Side-chain replacements in a minibinder against a Thioalkalivibrio DUF3775 protein

The target was a DUF3775 domain-containing protein from Thioalkalivibrio, possibly a single domain of it. Its site comprised several helical segments and adjoining loops, with both nonpolar and charged side chains.

Target sequence: MTLPLGIEDDTLARLIQAAREFHAKEEVVFPDSSPDTSDDDWAMQVLADHAGDLTLRELEDTLSGLGPEYQAELQALSAVGRGDYAVEEWEGALEDARDDWSPDTAHRLIANPMIADEWEAGLEQMQAADR

Starting sequence of the 67-residue minibinder: SEELTEEEKEERKAKIRALMRIILDNPEMSIEELKEIAKKVNDKEAQAYAIRKAIYYKALLAYLKSQ

Backbone model:
Amino acid sequence: MTLPLGIEDDTLARLIQAAREFHAKEEVVFPDSSPDTSDDDWAMQVLADHAGDLTLRELEDTLSGLGPEYQAELQALSAVGRGDYAVEEWEGALEDARDDWSPDTAHRLIANPMIADEWEAGLEQMQAADR
Amino acid sequence: SEELTEEEKEERKAKIRALMRIILDNPEMSIEELKEIAKKVNDKEAQAYAIRKAIYYKALLAYLKSQ
Repeated sequence: MTLPLGIEDDTLARLIQAAREFHAKEEVVFPDSSPDTSDDDWAMQVLADHAGDLTLRELEDTLSGLGPEYQAELQALSAVGRGDYAVEEWEGALEDARDDWSPDTAHRLIANPMIADEWEAGLEQMQAADR
Repeated sequence: SEELTEEEKEERKAKIRALMRIILDNPEMSIEELKEIAKKVNDKEAQAYAIRKAIYYKALLAYLKSQ
């Protein structure tokens, strides 16, 4: 527990792995053709494709089980990983994530197809700075 | 040429990342608005990829919120 994260290491590792596995499947199920202009029809097709996905259920259960504070930590970590903040700006990134938090935060994290890469990159940067 | 150099591949990846940042920061933005922004990137493959990801993101987000 030398990192400024309240989330347990095992929980974070499971989230990264599950997000990577879930979003890797998107390449297989994503339609080859351009969707029609009706967002409702397209959304219903995507919902049918994702209903019952066990990896998605794992992500949702884990993130929904976390409180707003840990969800804000995860959002701040992704922001560092994608380069919006340097590691030394962590406290600012966390404050901004807390200010931006809403009941939709967990869903926005899950829906982000780059989230596993961002979390992993952020974690690596935080670990390097801790040395 | 028809095949991309490594430099051109990295440029396309950077364009996709920039578009994805806009998409993720603006979840209420319509697909039509996102298409207009994507035109500014001047790379049709990056545009198509980013728009497909935006549609996927919005549909998945709507599904998760509907639970």

Nothing was measured in a laboratory, and every structure and outcome came from computational prediction. Each step modified the best design so far, termed the reference, and was compared with it.

The first step put glutamine in place of binder Tyr56, which hydrogen-bonded from helix 3 to target His23 and touched Glu26, Trp42 and His50. Predicted binding was about the same, and the reference stood. Gln56 touched target Phe30 instead, and binder Lys53 lost its salt bridge to Glu26, suggesting that the original contacts were dispensable in this background.

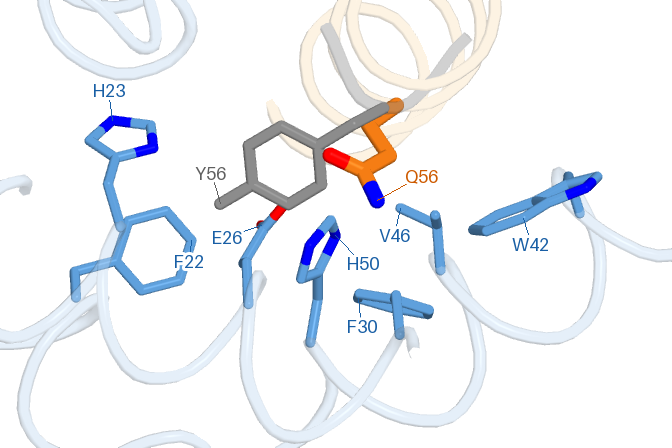
Glutamine (orange) in place of Tyr56 (gray), with target residues including His23, Glu26, Phe30 and Trp42 in blue. Each close-up shows one of several predicted models, with close polar atoms joined by dashes; some don't hold up in repeat predictions, and the text doesn't count them.

The second step combined the same glutamine with valine in place of Leu61 and lysine in place of Leu64. Both helix 3 leucines touched target His107, the former also meeting Arg108 and Ala111, the latter Leu56 and Ile110. The variant was predicted to bind more weakly and could not be placed reliably. Since glutamine alone was tolerated, losing one or both leucines was the likely cause.

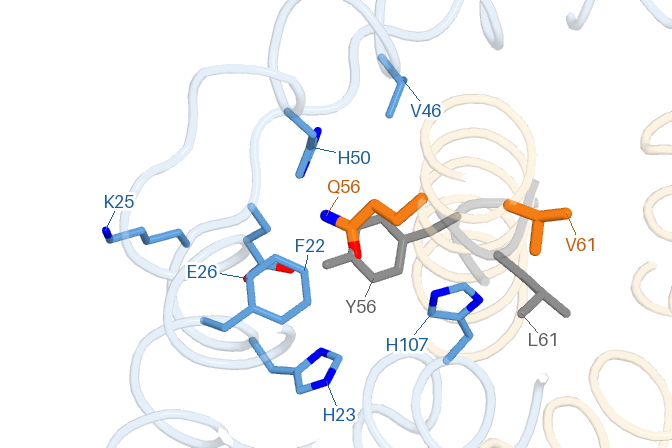
Glutamine in place of Tyr56 and valine in place of Leu61, with target His23, Glu26 and His107.

Alanine in place of Tyr63 removed a helix 3 ring that lay against target Leu47 and Leu56. The variant matched the reference in silico and was not retained. Ala63 still reached Leu47, so the ring appeared to add little.

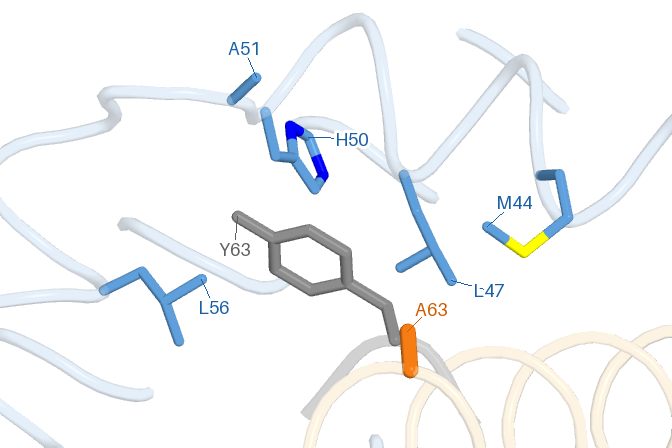
Alanine in place of Tyr63, with target Leu47, Ala51 and Leu56.

In helix 1, alanine went in place of Arg17, which had no consistent partner, and lysine in place of Leu24, which touched target Asn112. Predicted binding hardly moved, leaving the reference as it was. Lys24 hydrogen-bonded to Asn112 and paired with target Glu118, while binder Lys35 paired with target Asp39. Competition from water may have offset these polar gains.

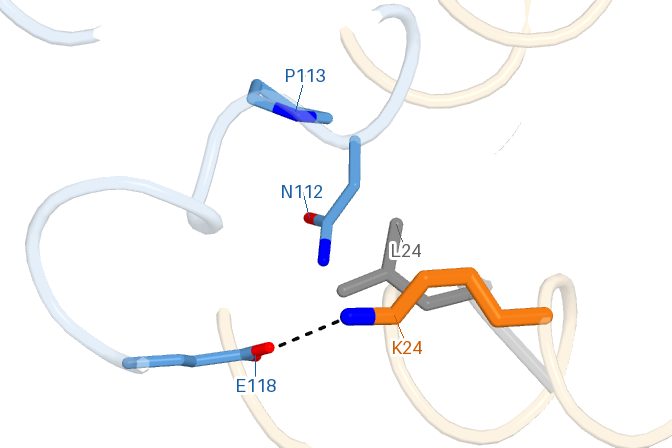
Lysine in place of Leu24, with target Asn112, Pro113 and Glu118.

The fifth step spanned all three helices, with tryptophan in place of Arg17, arginine in place of Ile31 and asparagine in place of Tyr49. The first two lacked consistent contacts, and Tyr49 grazed target Glu27. The variant performed comparably in silico and was set aside. Trp17 met target Pro113 and Met114, and binder Arg52 hydrogen-bonded to the backbone of target Pro31, but binder Leu24 left Asn112. Gains and losses may have cancelled.

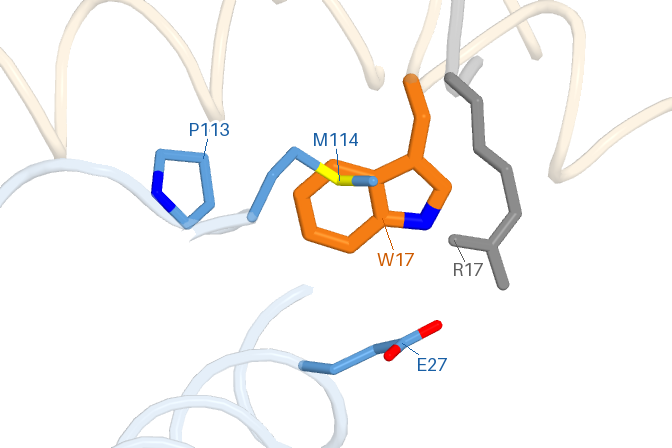
Tryptophan in place of Arg17, with target Pro113 and Met114 and the old binder superposed on the new pose.

Phenylalanine in place of Leu60 enlarged a helix 3 side chain resting against target Phe22 and Ala111. Modelled binding was essentially unchanged, and leucine stayed. The ring additionally reached target His23, Leu56 and Ile110, so this patch seemed to accept bulk without rewarding it.

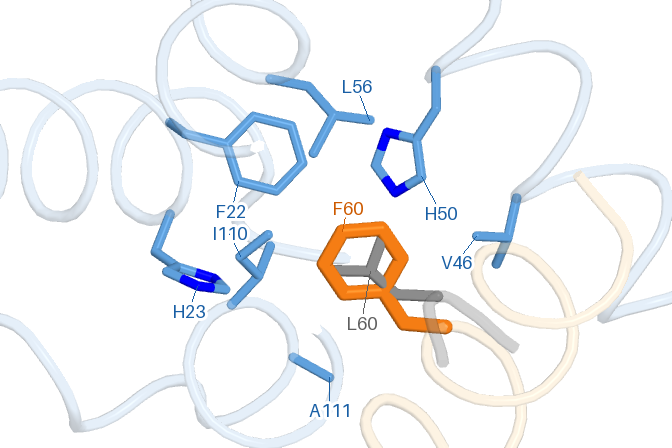
Phenylalanine in place of Leu60, with target Phe22, His23, Ile110 and Ala111.

Next came threonine in place of Met20, which touched target Pro113 from helix 1, and tyrosine in place of Leu64, which touched target Leu56, His107 and Ile110. The pair was predicted to weaken binding. No dependable arrangement emerged, so lost nonpolar contact at binder position 20 and crowding at 64 both remained possible.

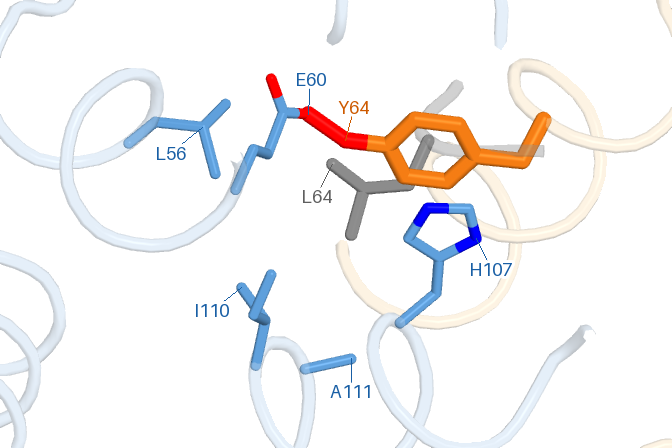
Tyrosine in place of Leu64, with target Leu56, His107 and Ile110.

The eighth step put lysine in place of Leu61 and glutamine in place of Leu64, the two leucines against target His107. This design was predicted to bind far more weakly, and its placement was uncertain. Polar side chains probably suited the surface around target Ile110 and Ala111 poorly, because burying them means stripping away water.

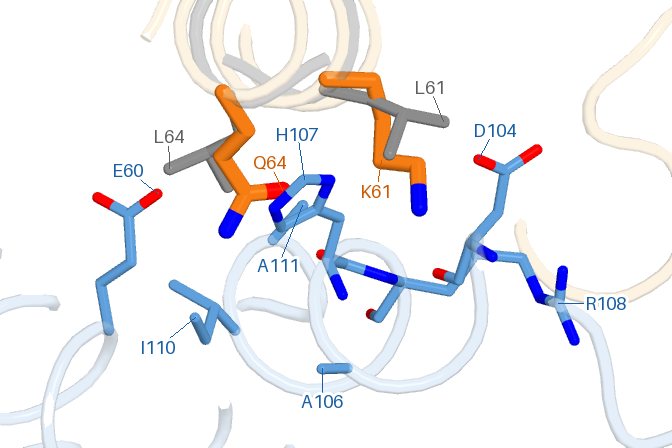
Lysine in place of Leu61 and glutamine in place of Leu64, superposed on the earlier pose, with target His107, Ile110 and Ala111.

Threonine in place of Leu64, beside target Ile110, was then combined with asparagine in place of Ile31, which had no regular partner, and histidine in place of the terminal Gln67, which brushed target Glu60. The variant underperformed in silico and gave no trustworthy geometry. Leu64 was the only substantial contact among the three, making its loss the likeliest cause.

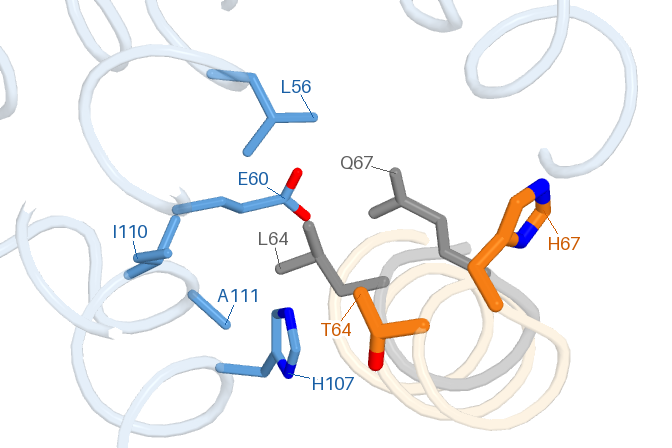
Threonine in place of Leu64 and histidine in place of Gln67, with target Glu60, His107 and Ile110.

Phenylalanine in place of Tyr57 removed the hydroxyl from a helix 3 ring touching target Ala111 and Asn112. The variant was predicted to bind far more tightly and became the reference. Phe57 kept only Ala111, so the contacts did not explain the gain. The hydroxyl may have been partly buried without a good hydrogen-bond partner.

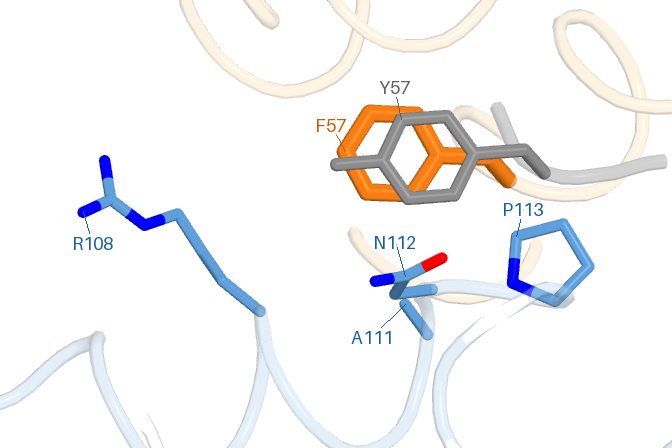
Phenylalanine in place of Tyr57, with target Ala111, Asn112 and Pro113.

The eleventh step put leucine in place of Lys53 and arginine in place of Lys65, both in helix 3. Lys53 formed salt bridges with target Glu26 and Glu27 and touched Pro113, while Lys65 paired with target Asp104. The replacements were predicted to weaken binding greatly, and the complex was poorly defined. Arginine preserves charge, so removing the positive charge beside the two glutamates was the more plausible cause.

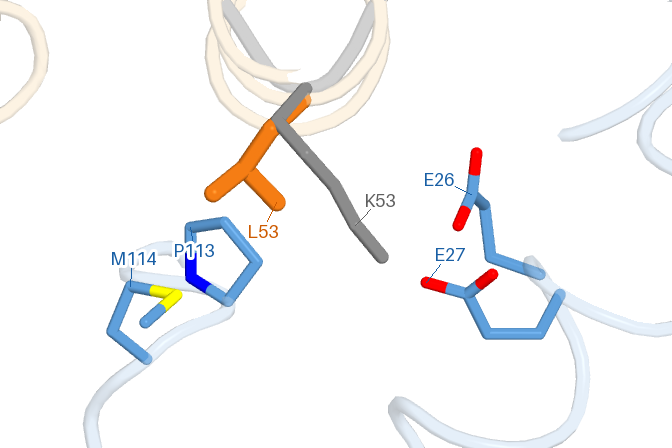
Leucine in place of Lys53, superposed on the earlier pose, with target Glu26, Glu27 and Pro113.

Asparagine in place of Tyr49, leucine in place of Tyr56 and phenylalanine in place of Tyr63 were tested together. Tyr49 hydrogen-bonded to target Glu27, Tyr56 hydrogen-bonded to target His23 amid neighbours including Trp42 and Val46, and Tyr63 touched target Leu47. In silico, the combination underperformed. Asn49 had no consistent contact, Leu56 stayed against Trp42 and Val46, and Phe63 met target Ala51. Both hydrogen bonds and the bridge from binder Lys53 to Glu26 disappeared, and these losses may have accumulated.

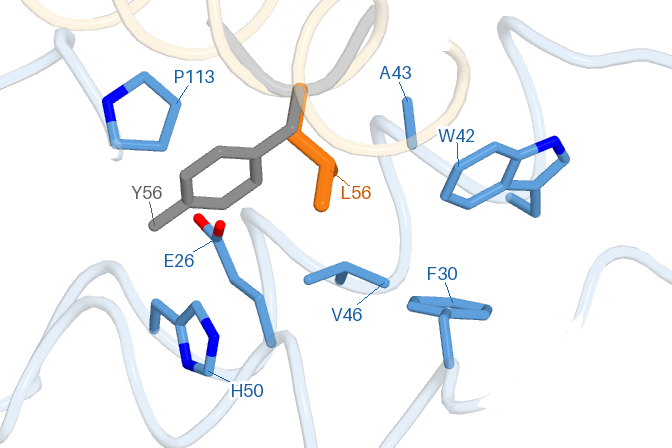
Leucine in place of Tyr56, with target Glu26, Trp42, Ala43 and Val46.

Tyrosine in place of Ala59 enlarged a helix 3 residue in light contact with target Ala43 and Leu47. The design was predicted to bind much more weakly. Tyr59 touched target Ala43 and Met44, but its bulk probably hindered the close approach that alanine allowed.

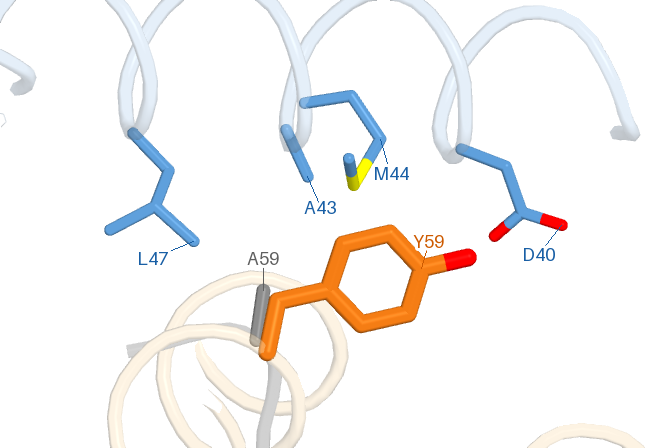
Tyrosine in place of Ala59, with target Ala43, Met44 and Leu47.

The fourteenth step put valine in place of both Leu24 and Leu60, and arginine in place of Lys65. Their target partners were, respectively, Asn112, Phe22 with Ala111, and Asp104. The variant outperformed the reference in silico, and all three replacements were carried forward. Each position kept its partners. Binder Asp25 gained a salt bridge to target Arg82 while nearing the like-charged Asp84, binder Phe57 reached Asn112, and binder Leu64 lost target Leu56. A small repositioning may have helped, but no single replacement could be credited.

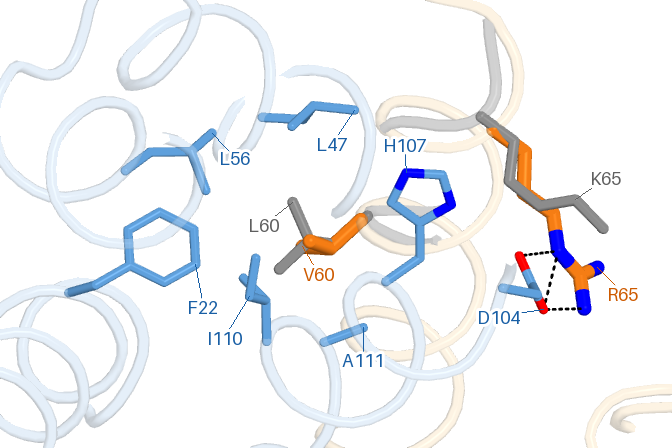
Valine in place of Leu60 and arginine in place of Lys65, with target Phe22, Asp104 and Ala111.

Leucine in place of Arg52, arginine in place of Ile55 and glutamine in place of Leu64 followed, all in helix 3. Arg52 paired with target Glu26 and touched Phe30 and Trp42, Ile55 met target Asp39 and Trp42, and Leu64 met target Glu60, His107 and Ile110. The set was predicted to weaken binding sharply, with no reliable placement. This fitted a preference for leucine at 64, although the other replacements may have contributed.

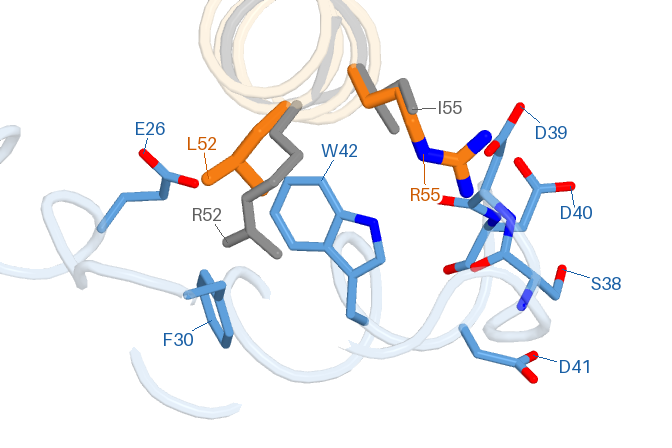
Leucine in place of Arg52 and arginine in place of Ile55, superposed on the earlier pose, with target Glu26, Phe30, Asp39 and Trp42.

The sixteenth step put tyrosine in place of Arg52, the partner of target Glu26, Phe30 and Trp42, and restored leucine in place of Val60, beside target Phe22 and Ala111. Predicted to bind more tightly, this design became the reference. Tyr52 lay against target Phe30, Pro31 and Pro35, while Leu60 kept the same partners as valine. Binder Tyr56 gained target Leu47 and binder Arg65 gained His107, whereas binder Lys53 lost its Glu26 bridge and Ile55 left Trp42. Aromatic rings stack well on prolines, which may explain the gain, though the two replacements were not separated.

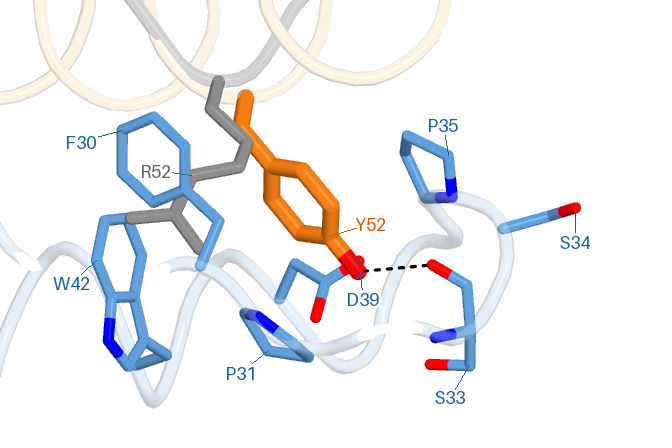
Tyrosine in place of Arg52, with target Phe30, Pro31 and Pro35.

Phenylalanine in place of Leu61 altered a contact with target His107, Arg108 and Ala111. The variant underperformed by a wide margin in silico. Phe61 exchanged Ala111 for target Asp104, binder Lys53 lost target Glu27 and Pro113, and binder Tyr63 lost target Ala51. These distant losses suggested that the larger ring displaced helix 3.

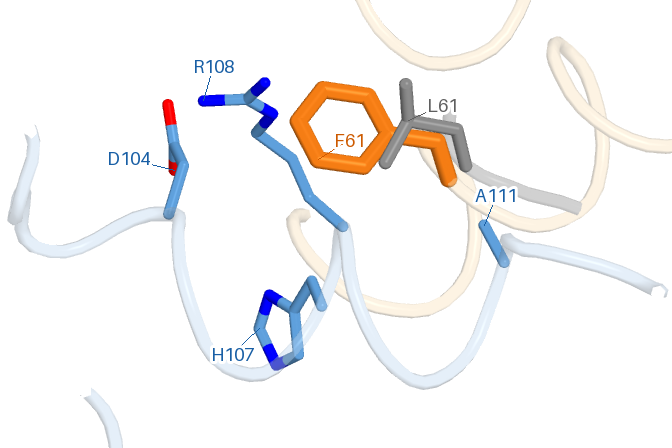
Phenylalanine in place of Leu61, with target Asp104, His107, Arg108 and Ala111.

The best design of the series came from the sixteenth step. It carried valine in place of Leu24, tyrosine in place of Arg52, phenylalanine in place of Tyr57 and arginine in place of Lys65. It was predicted to bind far more tightly than the start, through a confidently modelled interface.

Final sequence: SEELTEEEKEERKAKIRALMRIIVDNPEMSIEELKEIAKKVNDKEAQAYAIYKAIYFKALLAYLRSQ

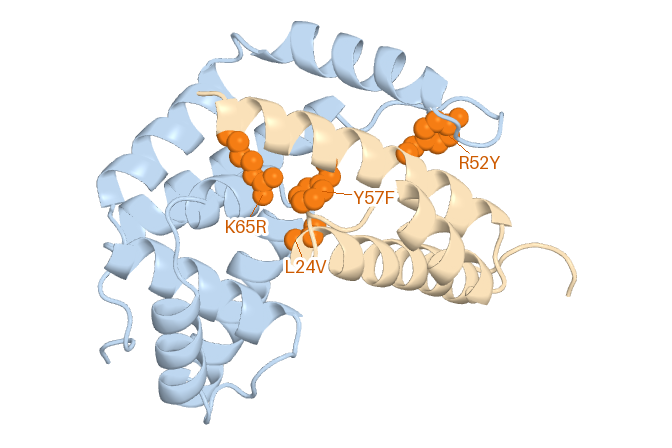
The final complex, with the target pale blue, the binder pale orange and side chains differing from the start as orange spheres.

Overall, the predictions favored an interface carried by binder helix 3, with helix 1 supporting it at target Arg82, Asp84 and Asn112 to Met114. Single replacements gave the clearest preferences: phenylalanine over tyrosine at binder position 57 and leucine over phenylalanine at 61, both against target Ala111, and a small residue at 59. Combined replacements pointed less certainly to leucine at 64, an aromatic ring at 52 against the target's proline-containing loop, and a positive charge at 53 facing target Glu27. Binder position 65 was always positive beside target Asp104, position 60 accepted several nonpolar sizes, and 56 and 63 each tolerated a smaller residue in the starting background. The predictions disfavored bulky rings at 59 and 61, and every combination that put a polar or charged side chain at 64.